Target, an HCP-like protein from Glomeraceae: MASYSENISYYSSLIGYFYQHGIGCEIDGNKALEIFSDYAENGDNVSQYHLGNCYHNGGFNIKQDYNMAIEWYLKSSEGGNIKAMYKLGYCCDHGCGVTKDEKKAFELYLKSAEGGYKHAIKNVGVRYFNGQGTLKDENKAFEWHLRAAKKGHSTSQYFVANHYFYLDEEIAFYWVRKAAINGNIDAQFELAEYYLNNSINKDEKKAFKWYLRLANNYEYRAIYSVAKCYRDGIGIDKNLELSAIWFKKYIGEKDSFALNDFLNCSGYYSL

Starting nanobody (VHH): QVQLVESGGGLVQPGRSLRLSCAASGYISDSALWAWYRQAPGKQRELVASIFMYGYTNYADSVKGRFTISRDNGKNTVYLQMNSLKPEDTAVYYCNVPFGDYWGQGTQVTVSS

Backbone model:
């Protein structure tokens, strides 16, 4: 009891989060709410952020209440919580509990971004580009995307790669590879296509490895690509049995005509 | 493999407009980089315009303010709206998706008085 109580005082918001999401326990929204409420009233800014989310989203035994969400986000933000700053920006942007105000939304997103919140950094970049709540400024938009890319945001890494493509291809490939490693699906697929089609840097084995990684994560486009690689011997030894297995995953296993047509494109069954 | 097909080229008088289209036969990401290049007789191929995620665009100085690149992800197509055409815009125009190394076959644009 005493050692349990001591740990709760420092990590109460984490325990509430575990109950909210069923981490190491069954989901218990009432228990999560009780924990968040107790520590939020005692000044814990992370619990205040989570309590704000409870009111913002509603659910379990909580009725959605944007006014209460705003109140708790404000307290959390005053305590330095950069995610709460982002949520306040969201509320201003969509008119949740406040009058819609794009300028105020941008100011709050910018504060969150200056605090290092990756999603806010990307959001600020997009808003500078489009002039949403700020004057349009493409140079600042790029600078914020580059900052997010350096912090590991894979979508911004992909954005930076595309920016550099016509300026410095070496830098562009550095960033597209980082985006792919960090899980950007578009970067992974485009890198595979590049290795397959590029006349100078063609590498069918690397293309196949990326397609297979994508297909194992159930990316529909890559499932077809893997089936084709096995059918045609691209980056892997030709194997019509494996090709058929992968193609059946692509079409949903019930269309034997489509399967036979696909396999016959190689000329194998075209007699 | 993705195939790109340009259309909309032709012969026009100076000061008139054309709209080029480039349709892809396979999937192209909503975030993908698309580009238009052009090559005039006896000259090197040059970048005209590019578009990628969030609607971010770049233009060659010679076409800025006159040309507009746009895309329709639902149709898997990119467009080049070419206004206030000049004789020096005469070229074969190619569309390109760089990170797949996909190129179209080109469409001729001729601007003559």
């Amino acid at each position: 009891m005493a050692s349990y109580s001591e740990n709760i005082s420092y990590y109460s918001s984490l325990i509430g989060y575990f109950y909210q999401h069923g981490i190491g326990c069954e989901i218990d929204g009432n228990k999560a709410l009780e924990i968040f409420s107790d520590y939020a009233e005692n000044g814990d800014n992370v619990s205040q952020y989570h309590l704000g989310n409870c009111y913002h989203n509603g659910g379990f035994n909580i009725k959605q209440d944007y006014n209460m969400a705003i109140e708790w986000y404000l307290k959390s933000s005053e305590g330095g919580n950069i995610k709460a700053m982002y949520k306040l920006g969201y509320c201003c942007d969509h008119g949740c509990g406040v009058t819609k105000d794009e300028k105020k939304a941008f100011e709050l997103y910018l504060k969150s971004a200056e605090g290092g919140y990756k999603h806010a950094i990307k959001n600020v970049g997009v808003r500078y580009f489009n002039g949403q709540g700020t004057l349009k400024d493409e140079n600042k938009a790029f600078e914020w995307h580059l900052r997010a890319a350096k912090k590991g945001h894979s979508t911004s890494q992909y954005f930076v790669a595309n920016h550099y493509f016509y300026l410095d291809e070496e830098i562009a490939f550095y960033w597209v590879r980082k985006a792919a490693i960090n899980g950007n699906i578009d970067a992974q697929f485009e890198l595979a296509e590049y290795y397959l089609n590029n006349s100078i840097n063609k590498d069918e084995k690397k293309a196949f490895k990326w397609y297979l990684r994508l297909a194992n994560n159930y990316e529909y486009r890559a499932i077809y690509s893997v089936a084709k690689c096995y059918r045609d011997g691209i980056g892997i030894d030709k194997n019509l049995e494996l090709s058929a297995i992968w193609f059946k995953k692509y079409i949903g296993e019930k269309d034997s005509f489509a399967l036979n047509d696909f396999l016959n494109c190689s000329g194998y069954y075209s007699l | 493999q993705v195939q790109l097909v340009e259309s909309g080229g032709g012969l026009v008088q100076p000061g008139r407009s054309l709209r080029l289209s480039c349709a892809a036969s396979g999937y192209i990401s909503d975030s993908a980089l698309w580009a238009w290049y052009r090559q005039a007789p006896g000259k090197q191929r040059e970048l005209v315009a590019s578009i990628f995620m969030y609607g971010y665009t770049n233009y060659a100085d010679s076409v800025k303010g006159r040309f507009t690149i746009s895309r329709d992800n639902g149709k898997n197509t990119v467009y080049l709206q070419m206004n206030s055409l000049k004789p020096e815009d005469t070229a074969v125009y190619y569309c390109n998706v760089p990170f797949g190394d996909y190129w179209g076959q080109g469409t001729q644009v001729t601007v003559s008085s």

The site was mostly helical. It included the target's aromatic F129, Y158, F159, F165 and Y166, the polar N162 and N197, and the acidic D186, E190 and E193. Residues are numbered sequentially along each chain, with no antibody numbering scheme. Every structure and binding outcome here was computed, and none was measured.

A32->N in CDR1 was predicted to be harmful. The alanine had only grazed the target's Y158 and E190, and the mutant could not be placed reliably. Such light contacts did not explain the loss.

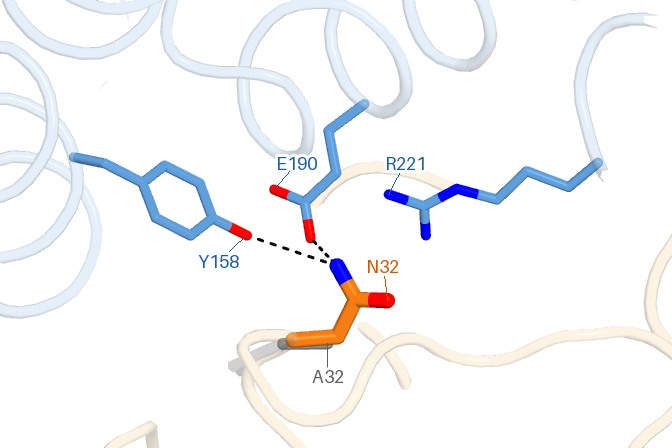
A32->N near the target's Y158, E190 and R221, with the old side chain gray, the new one orange and target residues blue. In every panel, a dashed line is a polar contact in that particular model; the discussion ignores those that don't recur across predictions.

With S50->L + F52->P + Y54->N in CDR2, predicted affinity fell far below that of the starting design. S50 had rested against the target's Y166, F52 against its F159, N162 and H163, and Y54 against its V126, H145 and F159. No dependable pose emerged. Lost aromatic packing or a backbone distorted by proline could have contributed, but the mutations were not separated.

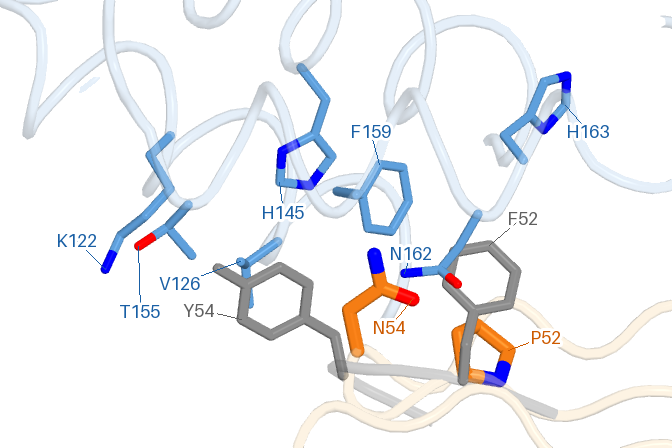
Y54->N and F52->P overlaid on the earlier pose, with the target's V126, H145, F159 and H163.

Y56->N was expected to reduce affinity sharply. This CDR2 tyrosine had lain against the target's F129, E138 and F159, and the mutant's placement was uncertain. A short amide probably could not replace a ring among those aromatic neighbours.

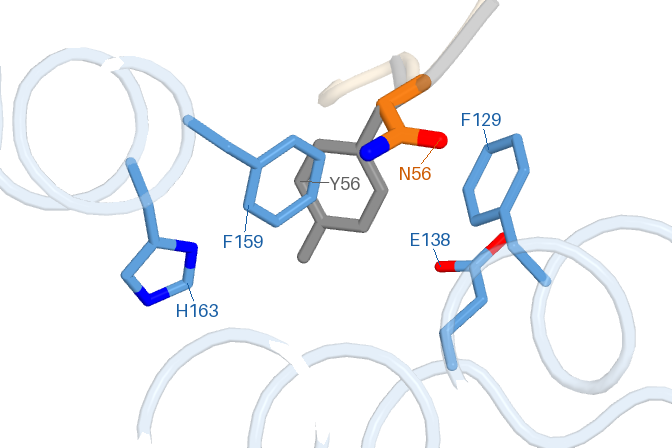
Y56->N overlaid on the earlier pose, with the target's F129, E138 and F159.

Predicted affinity decreased with G100->N in CDR3. The glycine backbone had hydrogen-bonded to the target's N197. The mutant gave no trustworthy pose, so crowding by the added side chain remained only a possible cause.

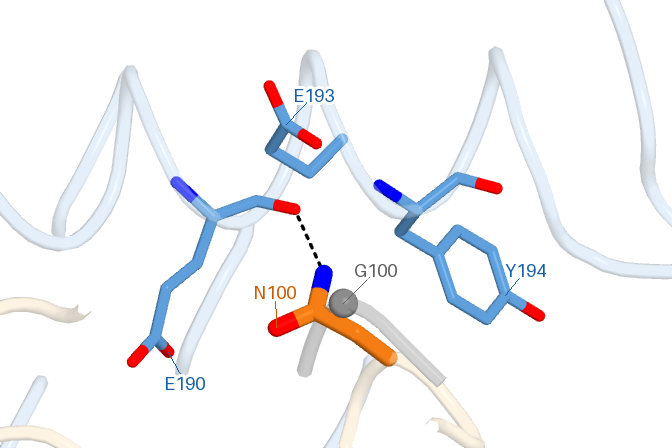
G100->N near the target's E190, E193 and Y194.

P98->G in CDR3 was predicted to boost binding and became the running best. Proline had pressed against the target's F165 and Y166, which glycine only brushed. However, the binder's N96 gained a hydrogen bond to target Y166, and its F99 gained packing against target Y194 while leaving F173. Binder S29 also lost its packing against target D186. A smaller, more flexible residue may have let its neighbours settle better.

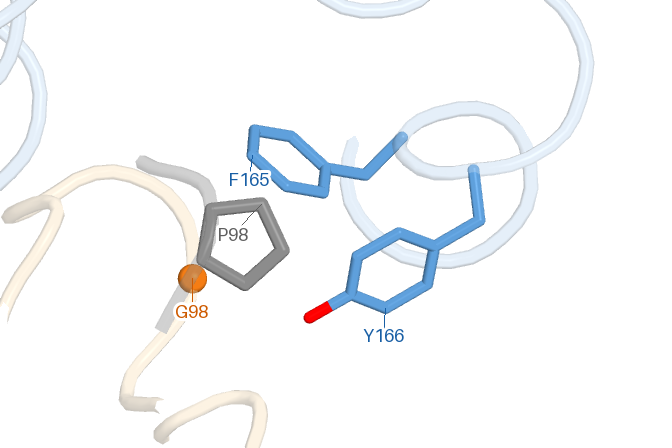
P98->G beside the target's F165 and Y166.

On that background, Y27->Q + N96->Y + F99->M was predicted to be very harmful. In CDR1, Y27 had leaned on the target's R221. In CDR3, N96 had bonded to target Y166, while F99 had sat among target A161, F165, V176, E190 and Y194. With no reliable structure for the mutant, the loss could not be assigned to any one mutation.

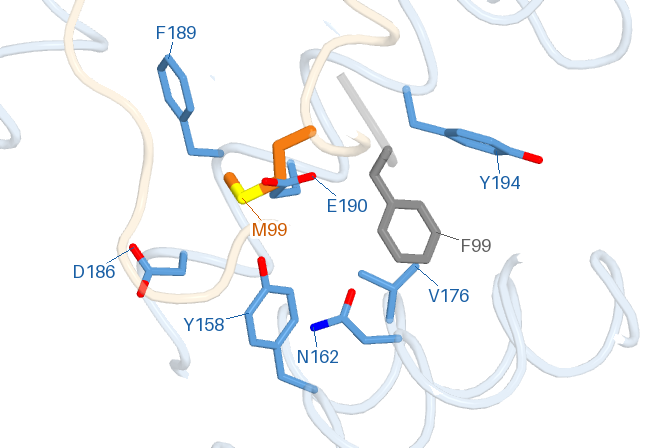
F99->M overlaid on the earlier pose, with the target's V176, E190 and Y194.

Y54->T + Y56->F + G100->H was predicted to diminish binding greatly. In the running best, Y56 had hydrogen-bonded to the target's H145 and G125 backbone, and phenylalanine lacks the hydroxyl for such bonds. Y54 had covered target V126, H145 and F159, and the G100 backbone had bonded to target E190 and N197. The mutant's pose was unresolved, and any of the mutations could have been responsible.

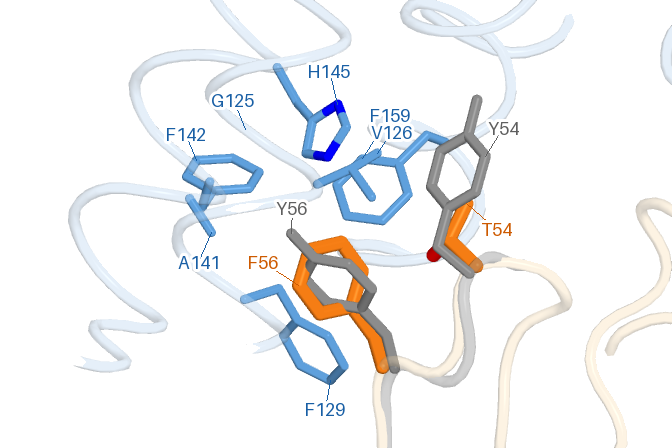
Y56->F and Y54->T overlaid on the earlier pose, with the target's G125, V126, F129, H145 and F159.

Predicted affinity fell steeply with F99->G. The mutation deleted the ring that had nestled among the target's A161, F165, V176, E190 and Y194, and no convincing complex remained. That ring likely anchored CDR3 in a largely nonpolar pocket.

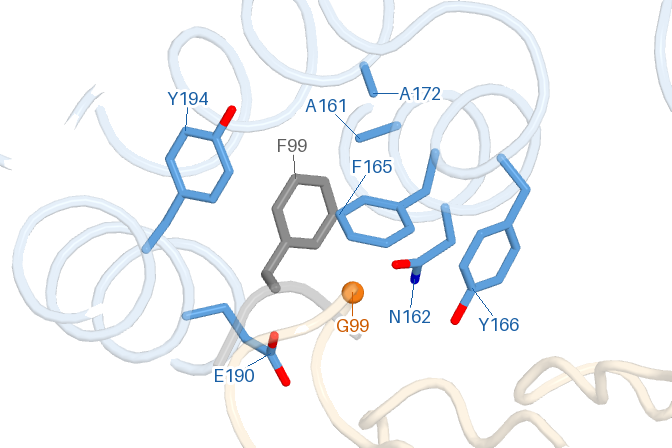
F99->G overlaid on the earlier pose, with the target's A161, F165, E190 and Y194.

With S29->A + F52->Q + G55->D, predicted affinity rose, and all three joined G98 in the running best. In CDR2, Q52 kept the packing against target F159 and N162, gave up H163 and added a hydrogen bond to the F159 backbone. In CDR1, A29 lost serine's bond to target D186, while D55, like the glycine before it, hardly met target F129.

Elsewhere, the binder's S31 backbone gained a bond to target N162, its G100 lost the bond to target N197, and its D101 came close to the like-charged target E190 and E193. The new hydrogen bonds plausibly outweighed these costs, though no single mutation could be credited.

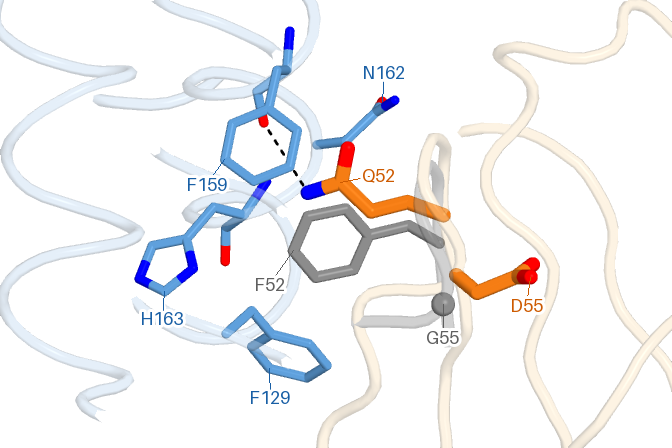
F52->Q and G55->D with the target's F129, F159, N162 and H163.

L33->N in CDR1 was expected to reduce affinity greatly. Leucine had fitted against the target's N162, F165 and Y166, whereas the mutant had no well-defined pose. Asparagine is similar in size but polar, and probably suited those aromatic surfaces poorly.

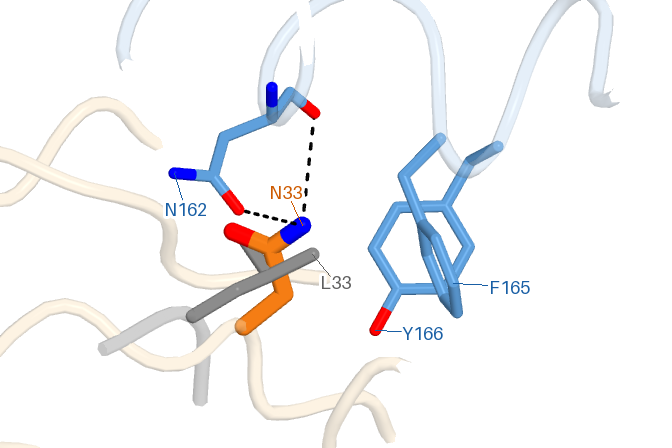
L33->N beside the target's N162, F165 and Y166.

For Y56->G + D101->S + Y102->D, predicted affinity decreased sharply. Y56 had packed against the target's V126, F129, A141, H145 and F159, with hydrogen bonds to H145 and the G125 and V126 backbones. In CDR3, Y102 had bonded to target E193. Serine removed an acid near target E190 and E193, but D102 introduced another. The pose was uncertain, leaving both lost tyrosine contacts and repulsion as possible causes.

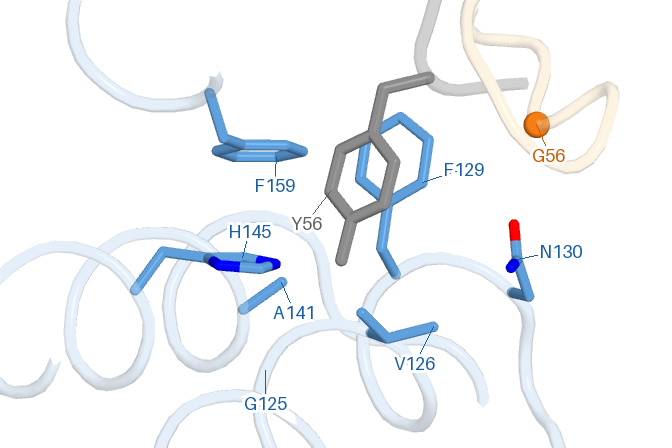
Y56->G with the target's G125, V126, F129, A141, H145 and F159.

L33->M was predicted to be strongly harmful. Methionine still reached the target's N162, F165 and Y166, but hydrogen bonds were lost between the binder's S31 backbone and target N162, and between binder Y102 and target E193. Together with the asparagine result, this suggested that the position needed leucine's branched shape as well as its nonpolar character.

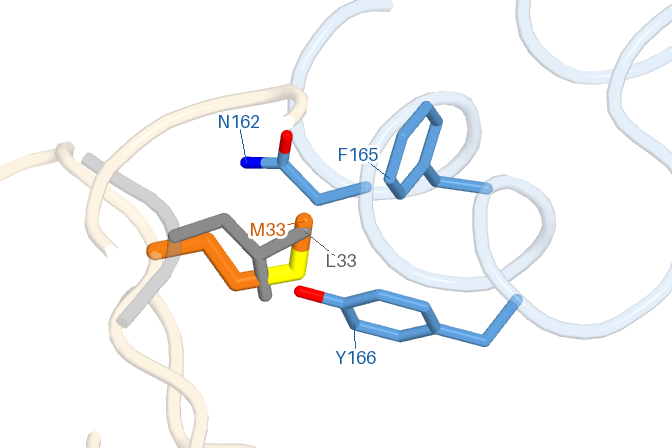
L33->M beside the target's N162, F165 and Y166.

G98->H was predicted to diminish binding severely. Histidine lay against the target's F165, while the binder's F99 lost that contact and its framework Y37 left target Y166. Binder Q1 also left target Y224. New hydrogen bonds, from binder Y27 to target R221 and between the backbones of binder F99 and target Y194, did not compensate. Both proline and histidine fared worse than glycine, suggesting that bulk here hindered neighbouring residues.

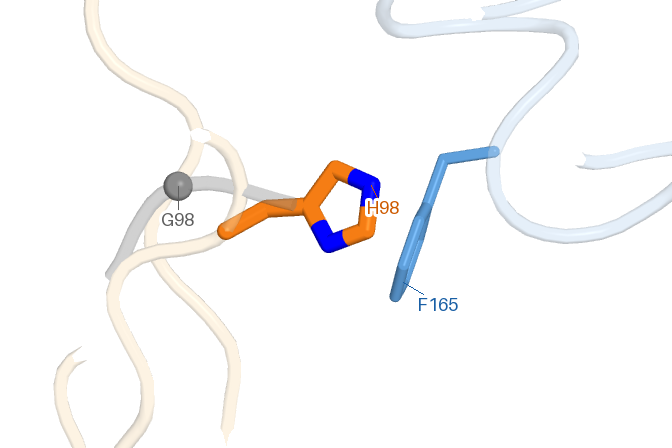
G98->H beside the target's F165, with the old binder overlaid on the new pose.

Predicted affinity fell heavily with F99->D. The ring had contacted the target's A161, N162, F165, V176 and E190, and the mutant could not be positioned with confidence. Burying a carboxylate there, next to a glutamate, was probably costly.

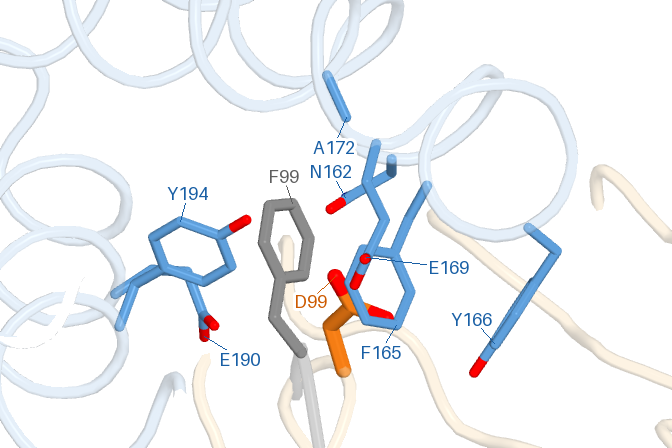
F99->D overlaid on the earlier pose, with the target's N162, F165 and E190.

F99->N was also expected to reduce affinity greatly, and it gave no settled pose. Since a neutral amide failed too, charge alone could not explain the aspartate result. The likelier common cause was loss of the large nonpolar ring.

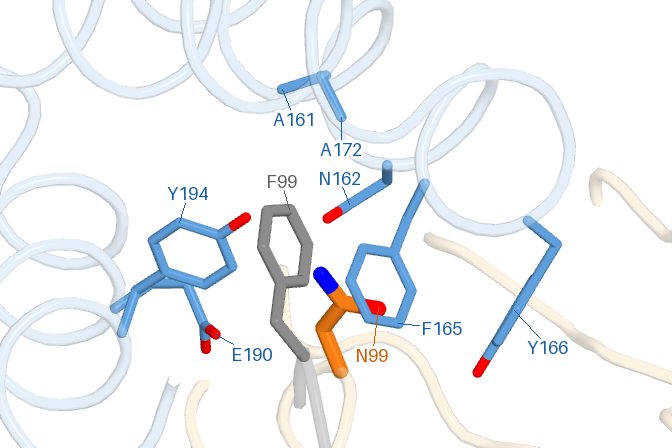
F99->N overlaid on the earlier pose, with the target's A161, N162, F165 and E190.

G100->A was expected to enhance affinity and became the running best. Glycine had by then only skimmed the target's F165, whereas alanine restored the backbone hydrogen bond to target N197. Binder Q1 and D101 gained bonds to target N197 and N198, respectively, and binder F99 reached target A172. In exchange, the binder lost Q1 packing with target Y224, Y56 packing with target H145, and the F99 backbone bond to target E190. A methyl group may have steadied the loop where asparagine, tried on an earlier background, had been too large.

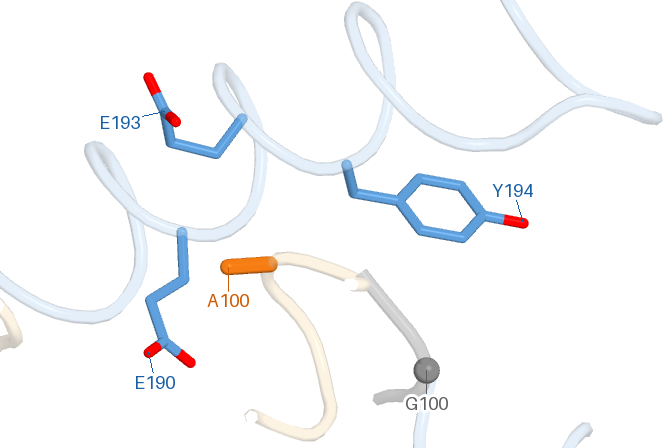
G100->A near the target's E190, E193 and Y194, with the old binder overlaid on the new pose.

The best design overall carried S29->A + F52->Q + G55->D + P98->G + G100->A. Its predicted affinity was far above that of the start, and its interface was modelled with moderate confidence.

Final sequence: QVQLVESGGGLVQPGRSLRLSCAASGYIADSALWAWYRQAPGKQRELVASIQMYDYTNYADSVKGRFTISRDNGKNTVYLQMNSLKPEDTAVYYCNVGFADYWGQGTQVTVSS

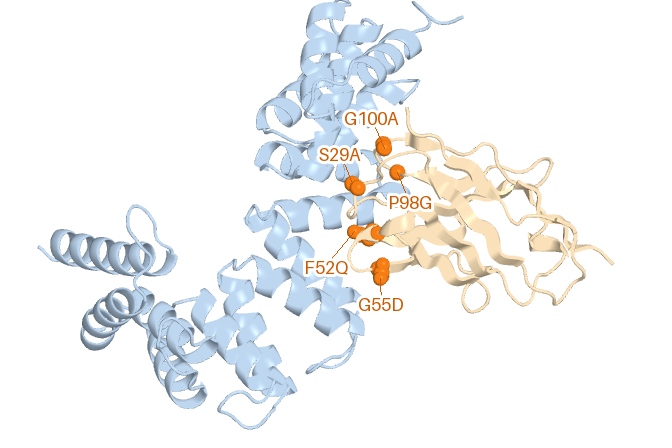
The final complex, with the target pale blue, the binder pale orange and side chains that differ from the start as orange spheres.

The predictions favored an interface built on the binder's F99, L33 and Y56. Position 99 called for a large nonpolar ring among the target's A161, F165 and V176. Position 33 called for leucine against target F165 and Y166, and position 56 for tyrosine beside target F129 and F159. Binder Y27, Y54 and Y102 also made contacts, but were only changed alongside other residues. The same caveat applied to Q52, whose amide bonded to the target backbone.

Small residues were favored around binder F99, with glycine at 98 and alanine at 100. The predictions argued against bulkier side chains at those flanking positions, short polar replacements at 33, 56 or 99, and even methionine in place of L33.